Mutational analysis of a nanobody designed against Prp

The target was the ribosomal-processing cysteine protease Prp from Saccharibacillus.

Target sequence: MNSWDEDNPNPFVIRFYYNRKMTLCGFIAQGIIHSAPYGQDIVAAGVSTLVINTVHSLQELTKDKAEAAMTQNYTRCLLLDLQQRNRGSREAAVLLQSFEMGIYSIRNSYGEEHITIEQIQR

Starting nanobody, numbered sequentially: QVQLQESGGGLVQAGGSLRLSCAASGNRFRFHSFGWYRQAPGKEREFVAAIMIDGNEFYADSVKGRFTISRDNAKNTVYLQMNSLKPEDTAVYYCASGRWLYWGQGTQVTVSS

This is the structural model for those sequences.
Amino acid sequence: MNSWDEDNPNPFVIRFYYNRKMTLCGFIAQGIIHSAPYGQDIVAAGVSTLVINTVHSLQELTKDKAEAAMTQNYTRCLLLDLQQRNRGSREAAVLLQSFEMGIYSIRNSYGEEHITIEQIQR
Amino acid sequence: QVQLQESGGGLVQAGGSLRLSCAASGNRFRFHSFGWYRQAPGKEREFVAAIMIDGNEFYADSVKGRFTISRDNAKNTVYLQMNSLKPEDTAVYYCASGRWLYWGQGTQVTVSS
Repeated sequence: MNSWDEDNPNPFVIRFYYNRKMTLCGFIAQGIIHSAPYGQDIVAAGVSTLVINTVHSLQELTKDKAEAAMTQNYTRCLLLDLQQRNRGSREAAVLLQSFEMGIYSIRNSYGEEHITIEQIQR
Repeated sequence: QVQLQESGGGLVQAGGSLRLSCAASGNRFRFHSFGWYRQAPGKEREFVAAIMIDGNEFYADSVKGRFTISRDNAKNTVYLQMNSLKPEDTAVYYCASGRWLYWGQGTQVTVSS
């Protein structure tokens, strides 16, 4: 058993998706952060706010068609035209970049044991 | 703001090597991913290589096995080691950071046959 299993049995996992030109085109967020003795509730609130705000902003403030699904412990938001054709609005690119910056900021502030980040190129 | 300055470009014969450097000014270098892009005359800028905050590396298919990206957080510098250079690698090479909001001025790489 590696040591990280003991510290966070239900970690937040954020998967960032990049196209062949390394443009960020979406993400999948997984995990429910329950109350914890140290820092966990703050991380859950921060990540959840960034996820919800980003999906909503893409839908309301851009012309892009986002493939979005959101449940209590799973969010997928992918801009397929951006992924497949590198075609997307500047507004969407900025919103996705802002989300990525925010997730890294939370992880850097509270530690890697609270958020696992993966980068996937397709 | 982050300012980026590339160096190390030049003229080299096919099969040769060059090492590009990208010096970053400003704080929070370790919180940024960095990428190298290139643009040949009359063509769109294309992705070459990227290194993530975690150290994960991504490469364009055309450079895999020949180019290596690395970073030195202590020196706030990103490198692109380019080996087995081909005339098709001739371009202006740009360093990018901040999810590509910040770009350097570019450095010319010319590979003669």

All structures and effects on binding were predicted computationally, and none was measured.

Round 1 tested I53L in the nanobody's CDR2, which our calculations indicated was neutral toward complex formation. Isoleucine and leucine both rested against target Y104, suggesting that this contact tolerated either branching pattern. The starting design remained the current lead.

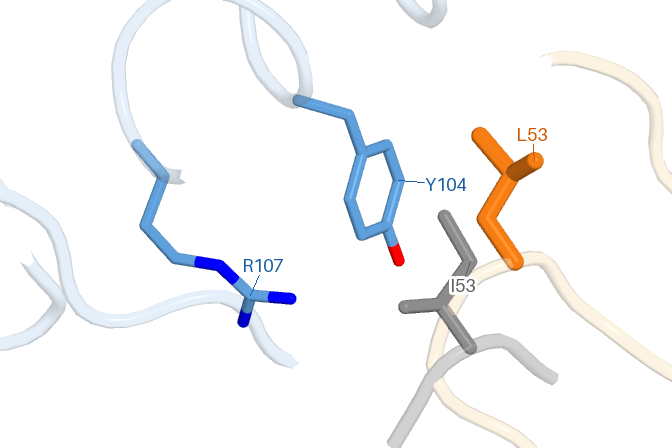
I53L beside target Y104 and R107, with the old side chain in gray, the new one in orange and target residues in blue. Each close-up shows one of several predicted models, with close polar atoms joined by dashes; the text counts only contacts that most of the models share.

Round 2 combined R28Q in CDR1 with A50W in CDR2, and we read the prediction as a probable loss in affinity. R28 had made no stable contact and A50 had only grazed target M22, but the variant could not be placed reliably. Tryptophan may have been too bulky there, although neither mutation was tested alone. Both were dropped.

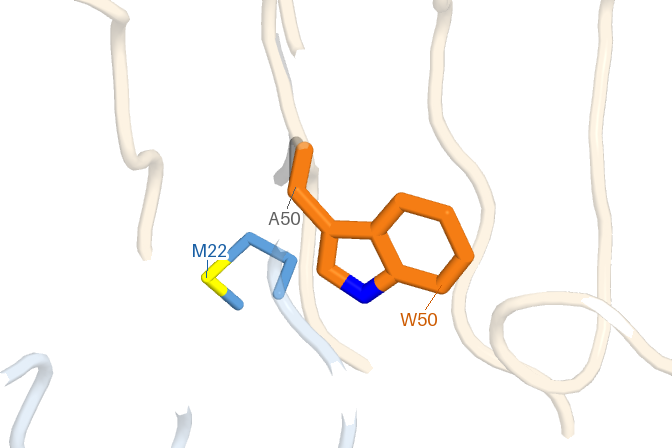
A50W near target M22.

Round 3 introduced R99S in CDR3, and scoring suggested much better predicted binding. Arginine had contacted target Q97 and formed a salt bridge with E100 on the same helix. Serine kept only the Q97 contact, while binder I53 now reached target E100. The shorter side chain may have let the nanobody settle against the helix, outweighing the lost charge pair. This variant became the current lead.

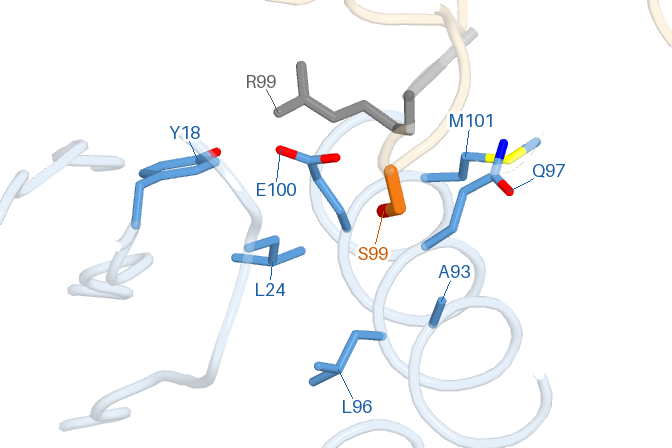
R99S among target residues including A93, Q97, E100 and M101.

In round 4, our calculations indicated that F58N in CDR2 strongly disfavored complex formation. Phenylalanine had lain against target M22 and Q119, whereas asparagine reached only M22. A new contact between binder I53 and target M101 apparently could not replace the broad nonpolar face of the ring, and F58 was retained.

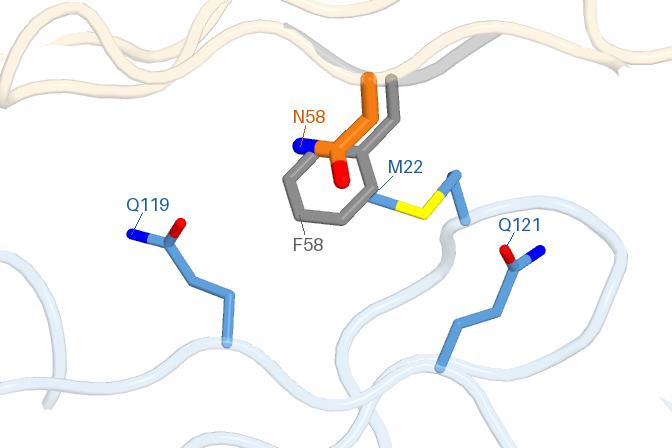
F58N with target M22, Q119 and Q121.

Round 5 paired D54N in CDR2 with G98L in CDR3, and the prediction pointed to a probable loss in affinity. N54 preserved aspartate's hydrogen bonds to target Y104 and Q119, and L98 met target M22, where glycine had only brushed Q97. However, binder W100 lost its packing and backbone hydrogen bond with target M22, and binder I53 left target E100. Leucine may have competed with W100, but removing the charge at position 54 could also have mattered. The pair was not kept.

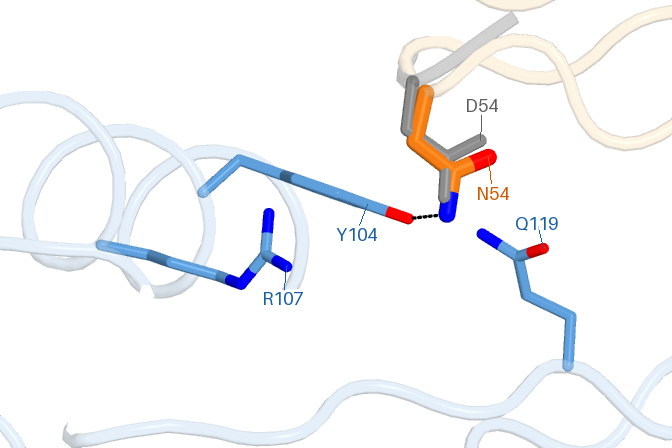
D54N with target Y104, R107 and Q119.

In round 6, scoring M52F in CDR2 suggested poorer predicted binding. Phenylalanine touched the same target residues as methionine, Y18, M22 and Q119, while binder framework residue F47 lost contact with target K21. The rigid ring may have been harder to accommodate in this background, and the current lead was unchanged.

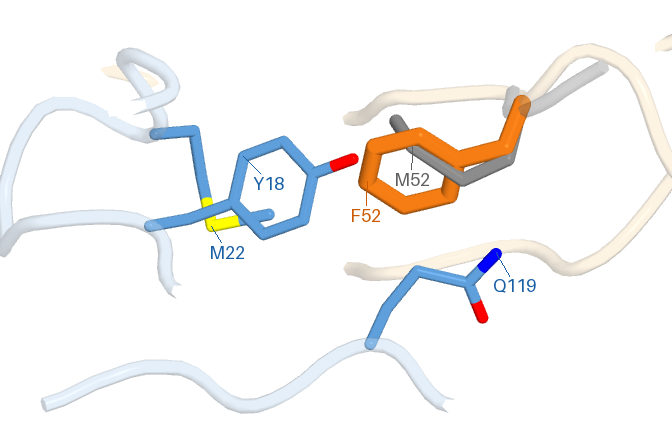
M52F against target Y18, M22 and Q119.

Round 7 made the CDR3 mutations L101Y and Y102F, which together were calculated to disfavor complex formation. L101 had covered target R90, A93 and V94, but tyrosine engaged only R90, albeit with a hydrogen bond. Position 102 had no persistent contact in either form. Binder I53 also lost target E100, and binder D54 lost its hydrogen bond to target Y104. Reduced nonpolar packing on the helix was a plausible cause, and both mutations were discarded.

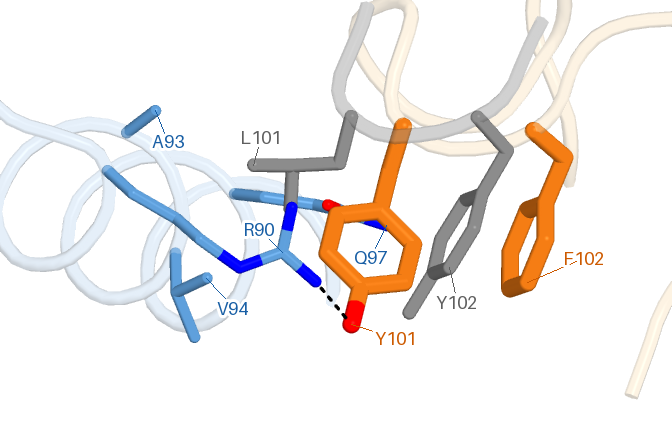
L101Y and Y102F with target R90, A93, V94 and Q97.

Round 8 tested N56F in CDR2, and our reading of the prediction was a probable large loss in affinity. A hydrogen bond to target Q119 gave way to simple packing, suggesting that this glutamine was better served by a polar partner. Binder D54 gained a salt bridge to target R107 but lost its hydrogen bond to Y104, and binder F47 and M52 lost target K21 and M22, respectively. N56 was retained.

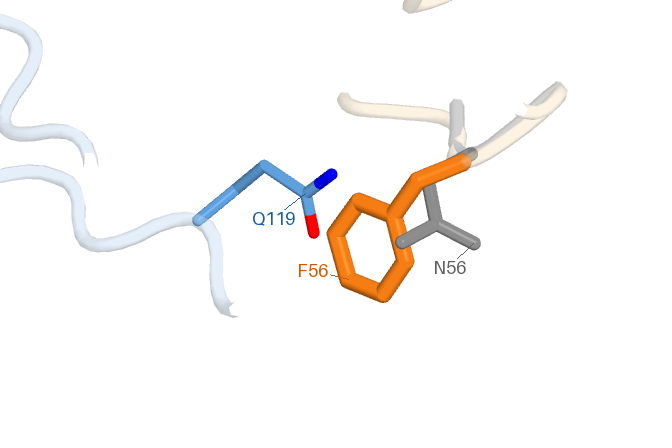
N56F beside target Q119.

Round 9 combined F31L in CDR1 with I53A in CDR2, and scoring suggested better predicted binding. F31 had touched target S105, and leucine reached both Y104 and S105. Alanine kept the contact with target Y104 but gave up E100. Binder H32 gained target M101, while binder D54 lost its hydrogen bond to Y104. The two smaller side chains may jointly have fitted the helix better, and both entered the current lead alongside R99S.

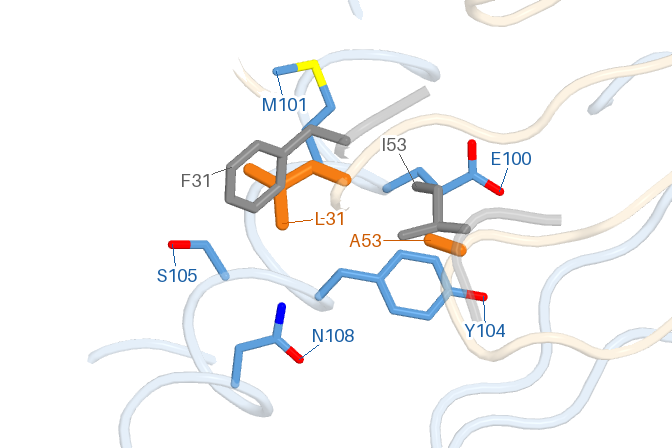
F31L and I53A along target E100, M101, Y104, S105 and N108.

In round 10, our calculations indicated that L101K in CDR3 strongly disfavored complex formation. Leucine's contacts with target R90, A93 and V94 disappeared, lysine found no lasting partner, and binder L31 lost target S105. A positive charge was probably ill suited to a nonpolar patch bordered by arginine. L101 was retained.

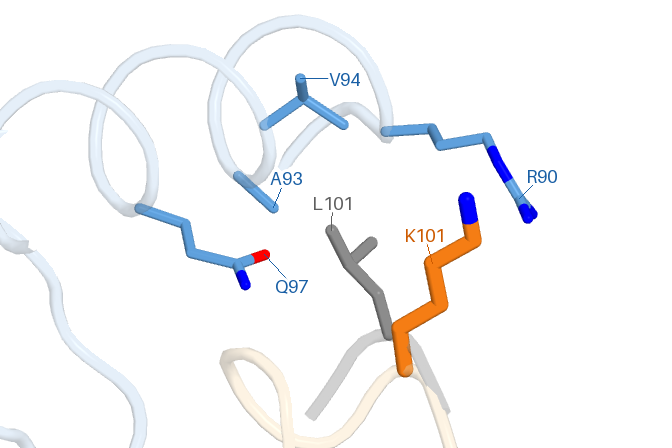
L101K with target R90, A93, V94 and Q97.

Round 11 paired H32D in CDR1 with D54E in CDR2, for which the prediction was a probable loss in affinity. The pose shifted, and D32 lacked histidine's contact with target M101. Glutamate kept aspartate's partners and added a hydrogen bond to target Y104, packing with I117 and a salt bridge to R107. Binder L31 exchanged target Y104 and S105 for N108, and binder N56 stopped packing against Q119. Binder F58 reached target Q121, and the S99 backbone hydrogen-bonded to target Q97. The gains apparently did not offset the disturbed packing, and neither mutation was kept.

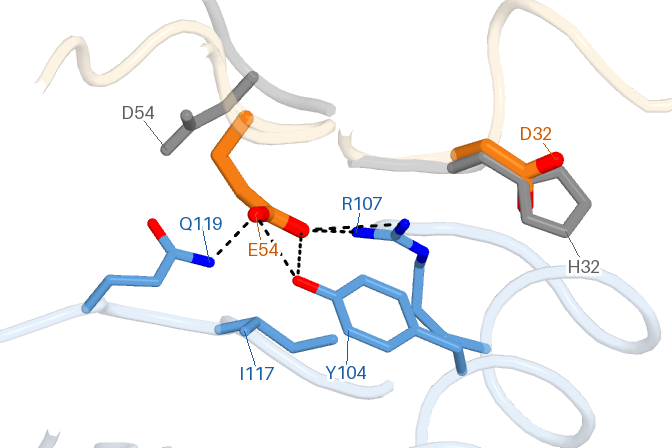
D54E and H32D with target Y104, R107, I117 and Q119, the old binder superimposed on the new pose.

Round 12 revisited M52F, now alongside L31 and A53, and scoring suggested essentially unchanged predicted binding. Methionine contacted target Y18 and Q119 here, and phenylalanine added M22. The contrast with round 6 implied that the ring's effect depended on its neighbors. The current lead kept M52.

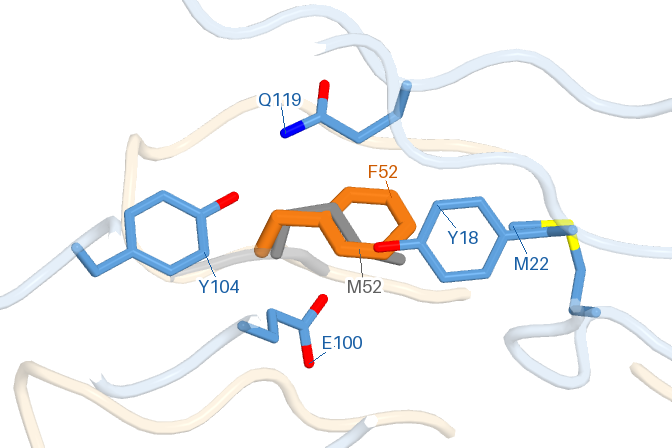
M52F with target Y18, M22, E100, Y104 and Q119.

Round 13 introduced L31D in CDR1 and N56D in CDR2, which our calculations indicated strongly disfavored complex formation. L31 had rested on target Y104 and S105, and N56 had hydrogen-bonded to target Q119. Partly burying two new carboxylates could have been costly, but no reliable pose emerged to support an explanation. Both were dropped.

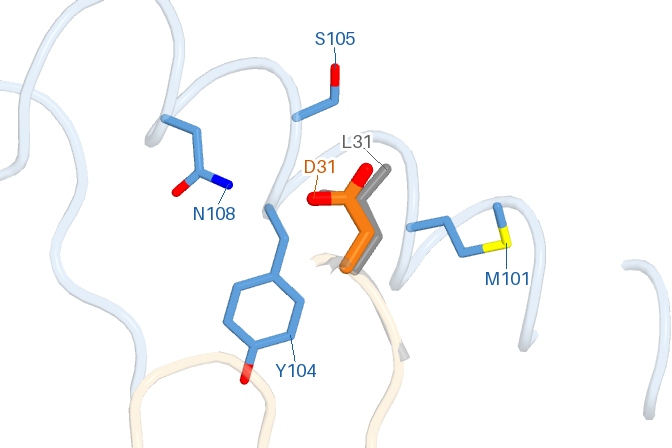
L31D near target M101, Y104, S105 and N108, the variant superimposed on the earlier design's pose.

Round 14 tested D54Y, and we read the prediction as a probable large loss in affinity. Tyrosine lay against target Y104 and I117 but lacked aspartate's hydrogen bond to Q119. Binder L31 and N56 also lost packing with target S105 and Q119, respectively. Added bulk seemed a poor exchange for the polar link, so D54 stayed.

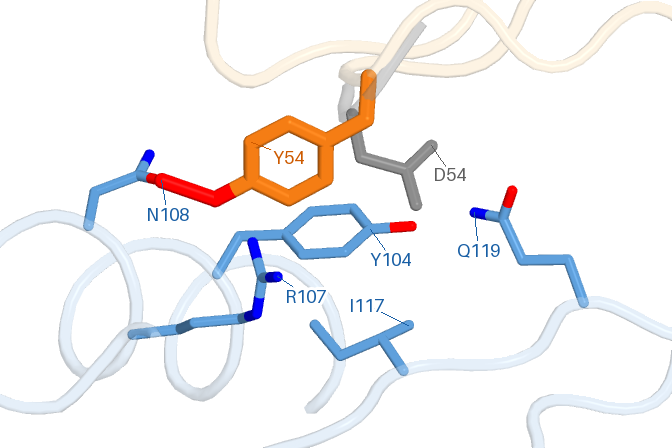
D54Y among target Y104, R107, N108, I117 and Q119.

In round 15, scoring L31I in CDR1 with F58Y in CDR2 suggested much poorer predicted binding. L31 had contacted target Y104 and S105, and F58 had contacted target M22 and Q119. The variant's placement was uncertain, so contacts could not show whether the altered branching, the added hydroxyl or both were responsible. Neither was adopted.

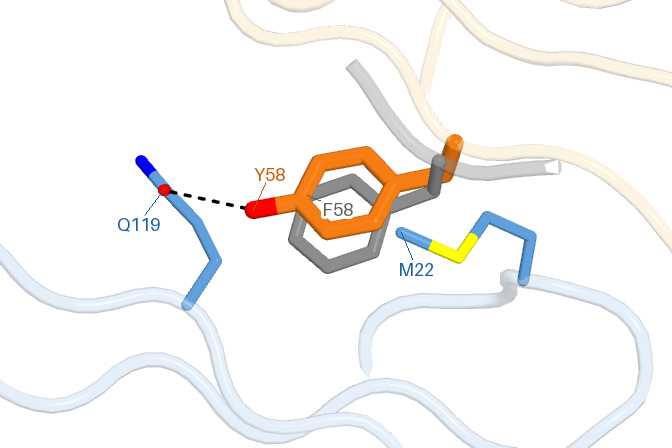
F58Y near target M22 and Q119.

Round 16 combined A50K and M52P in CDR2, which were calculated to strongly disfavor complex formation. Lysine reached target Y18 and M22, where alanine had scarcely met M22. Proline kept target Q119 but lost Y18, and binder N56 no longer packed against Q119. A charge in nonpolar surroundings or a proline-constrained backbone might have been responsible. The current lead was unchanged.

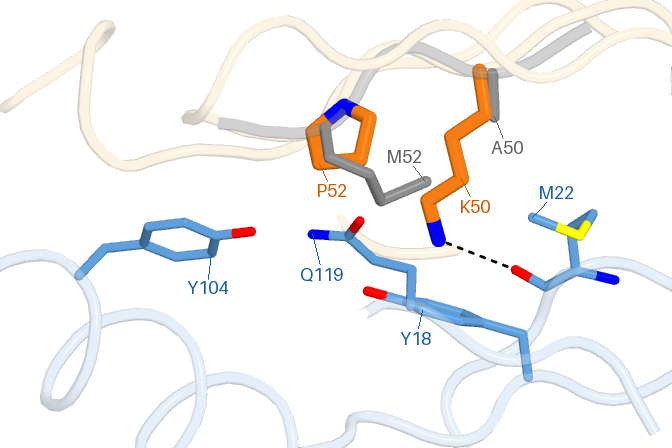
M52P and A50K with target Y18, M22, Y104 and Q119.

Round 17 tested D54M, and the prediction pointed to a probable large loss in affinity. Methionine touched target Y104, R107 and I117, but Q119 lost both its hydrogen bond from position 54 and its packing with binder N56. As with tyrosine, wider contact apparently could not substitute for that polar interaction, and D54 was retained.

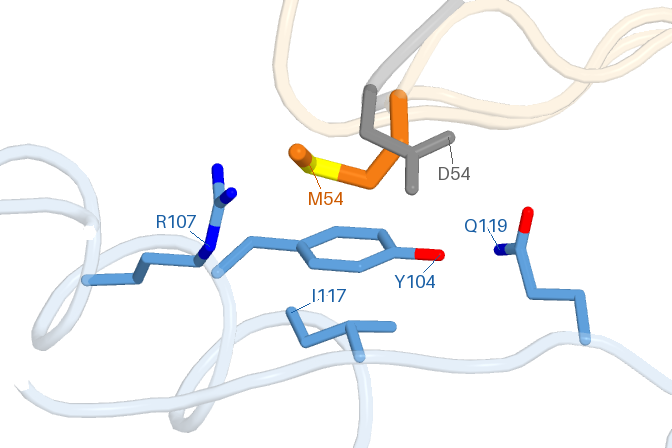
D54M with target Y104, R107, I117 and Q119.

In round 18, scoring W100G in CDR3 suggested better predicted binding. Tryptophan had leaned on target M22 and T23 and hydrogen-bonded to the M22 backbone. Glycine made no consistent contact, while binder L101 gained target Q97. The contacts alone did not readily explain the gain, though a smaller, more flexible residue may have let CDR3 sit better on the helix. W100G joined the current lead.

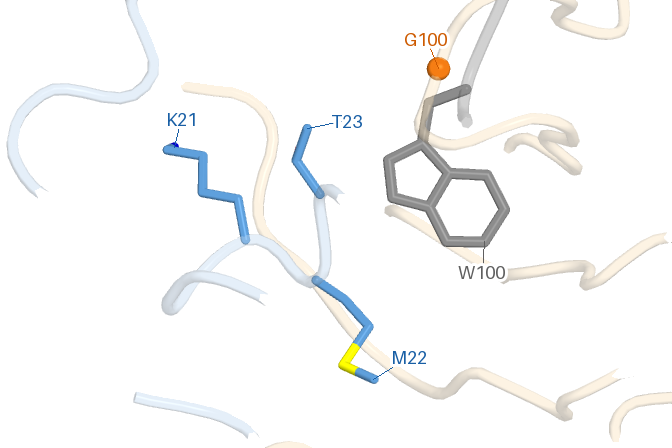
W100G beside target K21, M22 and T23.

Round 19 combined M52F with G98L, and our calculations indicated that the pair favored complex formation. F52 kept methionine's contacts with target Y18, M22 and Q119. Whereas G98 had only skimmed target Q97, L98 packed against Y18 and formed a backbone-to-backbone hydrogen bond with L24. Binder L31 gained target M101, binder H32 traded its hydrogen bond to target Q97 for packing, and binder Y37 hydrogen-bonded to the target M22 backbone. Binder R45 and F47 lost their contacts with target K21. Removing W100 may have made room that leucine lacked in round 5, but neither mutation was isolated in this background. Both were kept.

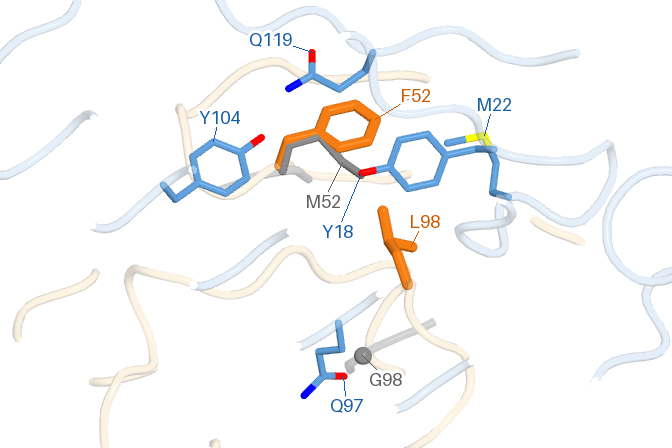
M52F and G98L with target Y18, M22, Q97, Y104 and Q119.

The best design overall carried F31L, M52F, I53A, G98L, R99S and W100G. It was predicted to bind far better than the starting nanobody, with a confidently modelled interface.

Final sequence: QVQLQESGGGLVQAGGSLRLSCAASGNRFRLHSFGWYRQAPGKEREFVAAIFADGNEFYADSVKGRFTISRDNAKNTVYLQMNSLKPEDTAVYYCASLSGLYWGQGTQVTVSS

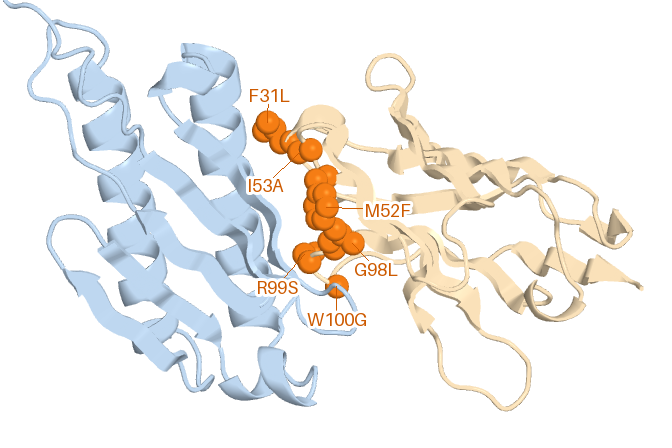
The final complex, with the target in pale blue, the binder in pale orange and side chains that differ from the start as orange spheres.

Along the target helix, the predictions favored small or moderately sized, uncharged side chains. Binder L101 covered target R90, A93, V94 and Q97, while binder L31, H32 and A53 together covered target Q97, M101, Y104 and S105. Binder S99 and S33 supplied hydrogen bonds to target Q97 and E100, respectively. At target Q119, the predictions favored the short polar side chains of binder D54 and N56. Around target Y18 and M22, they favored nonpolar packing from binder F47 and F58, joined by F52 and L98 once position 100 was glycine. Binder Y37 and the L98 backbone held the target's K21 to L24 loop through hydrogen bonds.

The predictions disfavored arginine at binder position 99, tryptophan at 100, lysine at 101, asparagine at 58, and large hydrophobic residues at 54 or 56. Bulky residues at 50, proline at 52 and aspartate at 31, 32 or 56 also fared poorly, although these were tested only in pairs. Overall, the predictions favored close fit and preserved hydrogen bonds to target Q119 over additional contacts or salt bridges.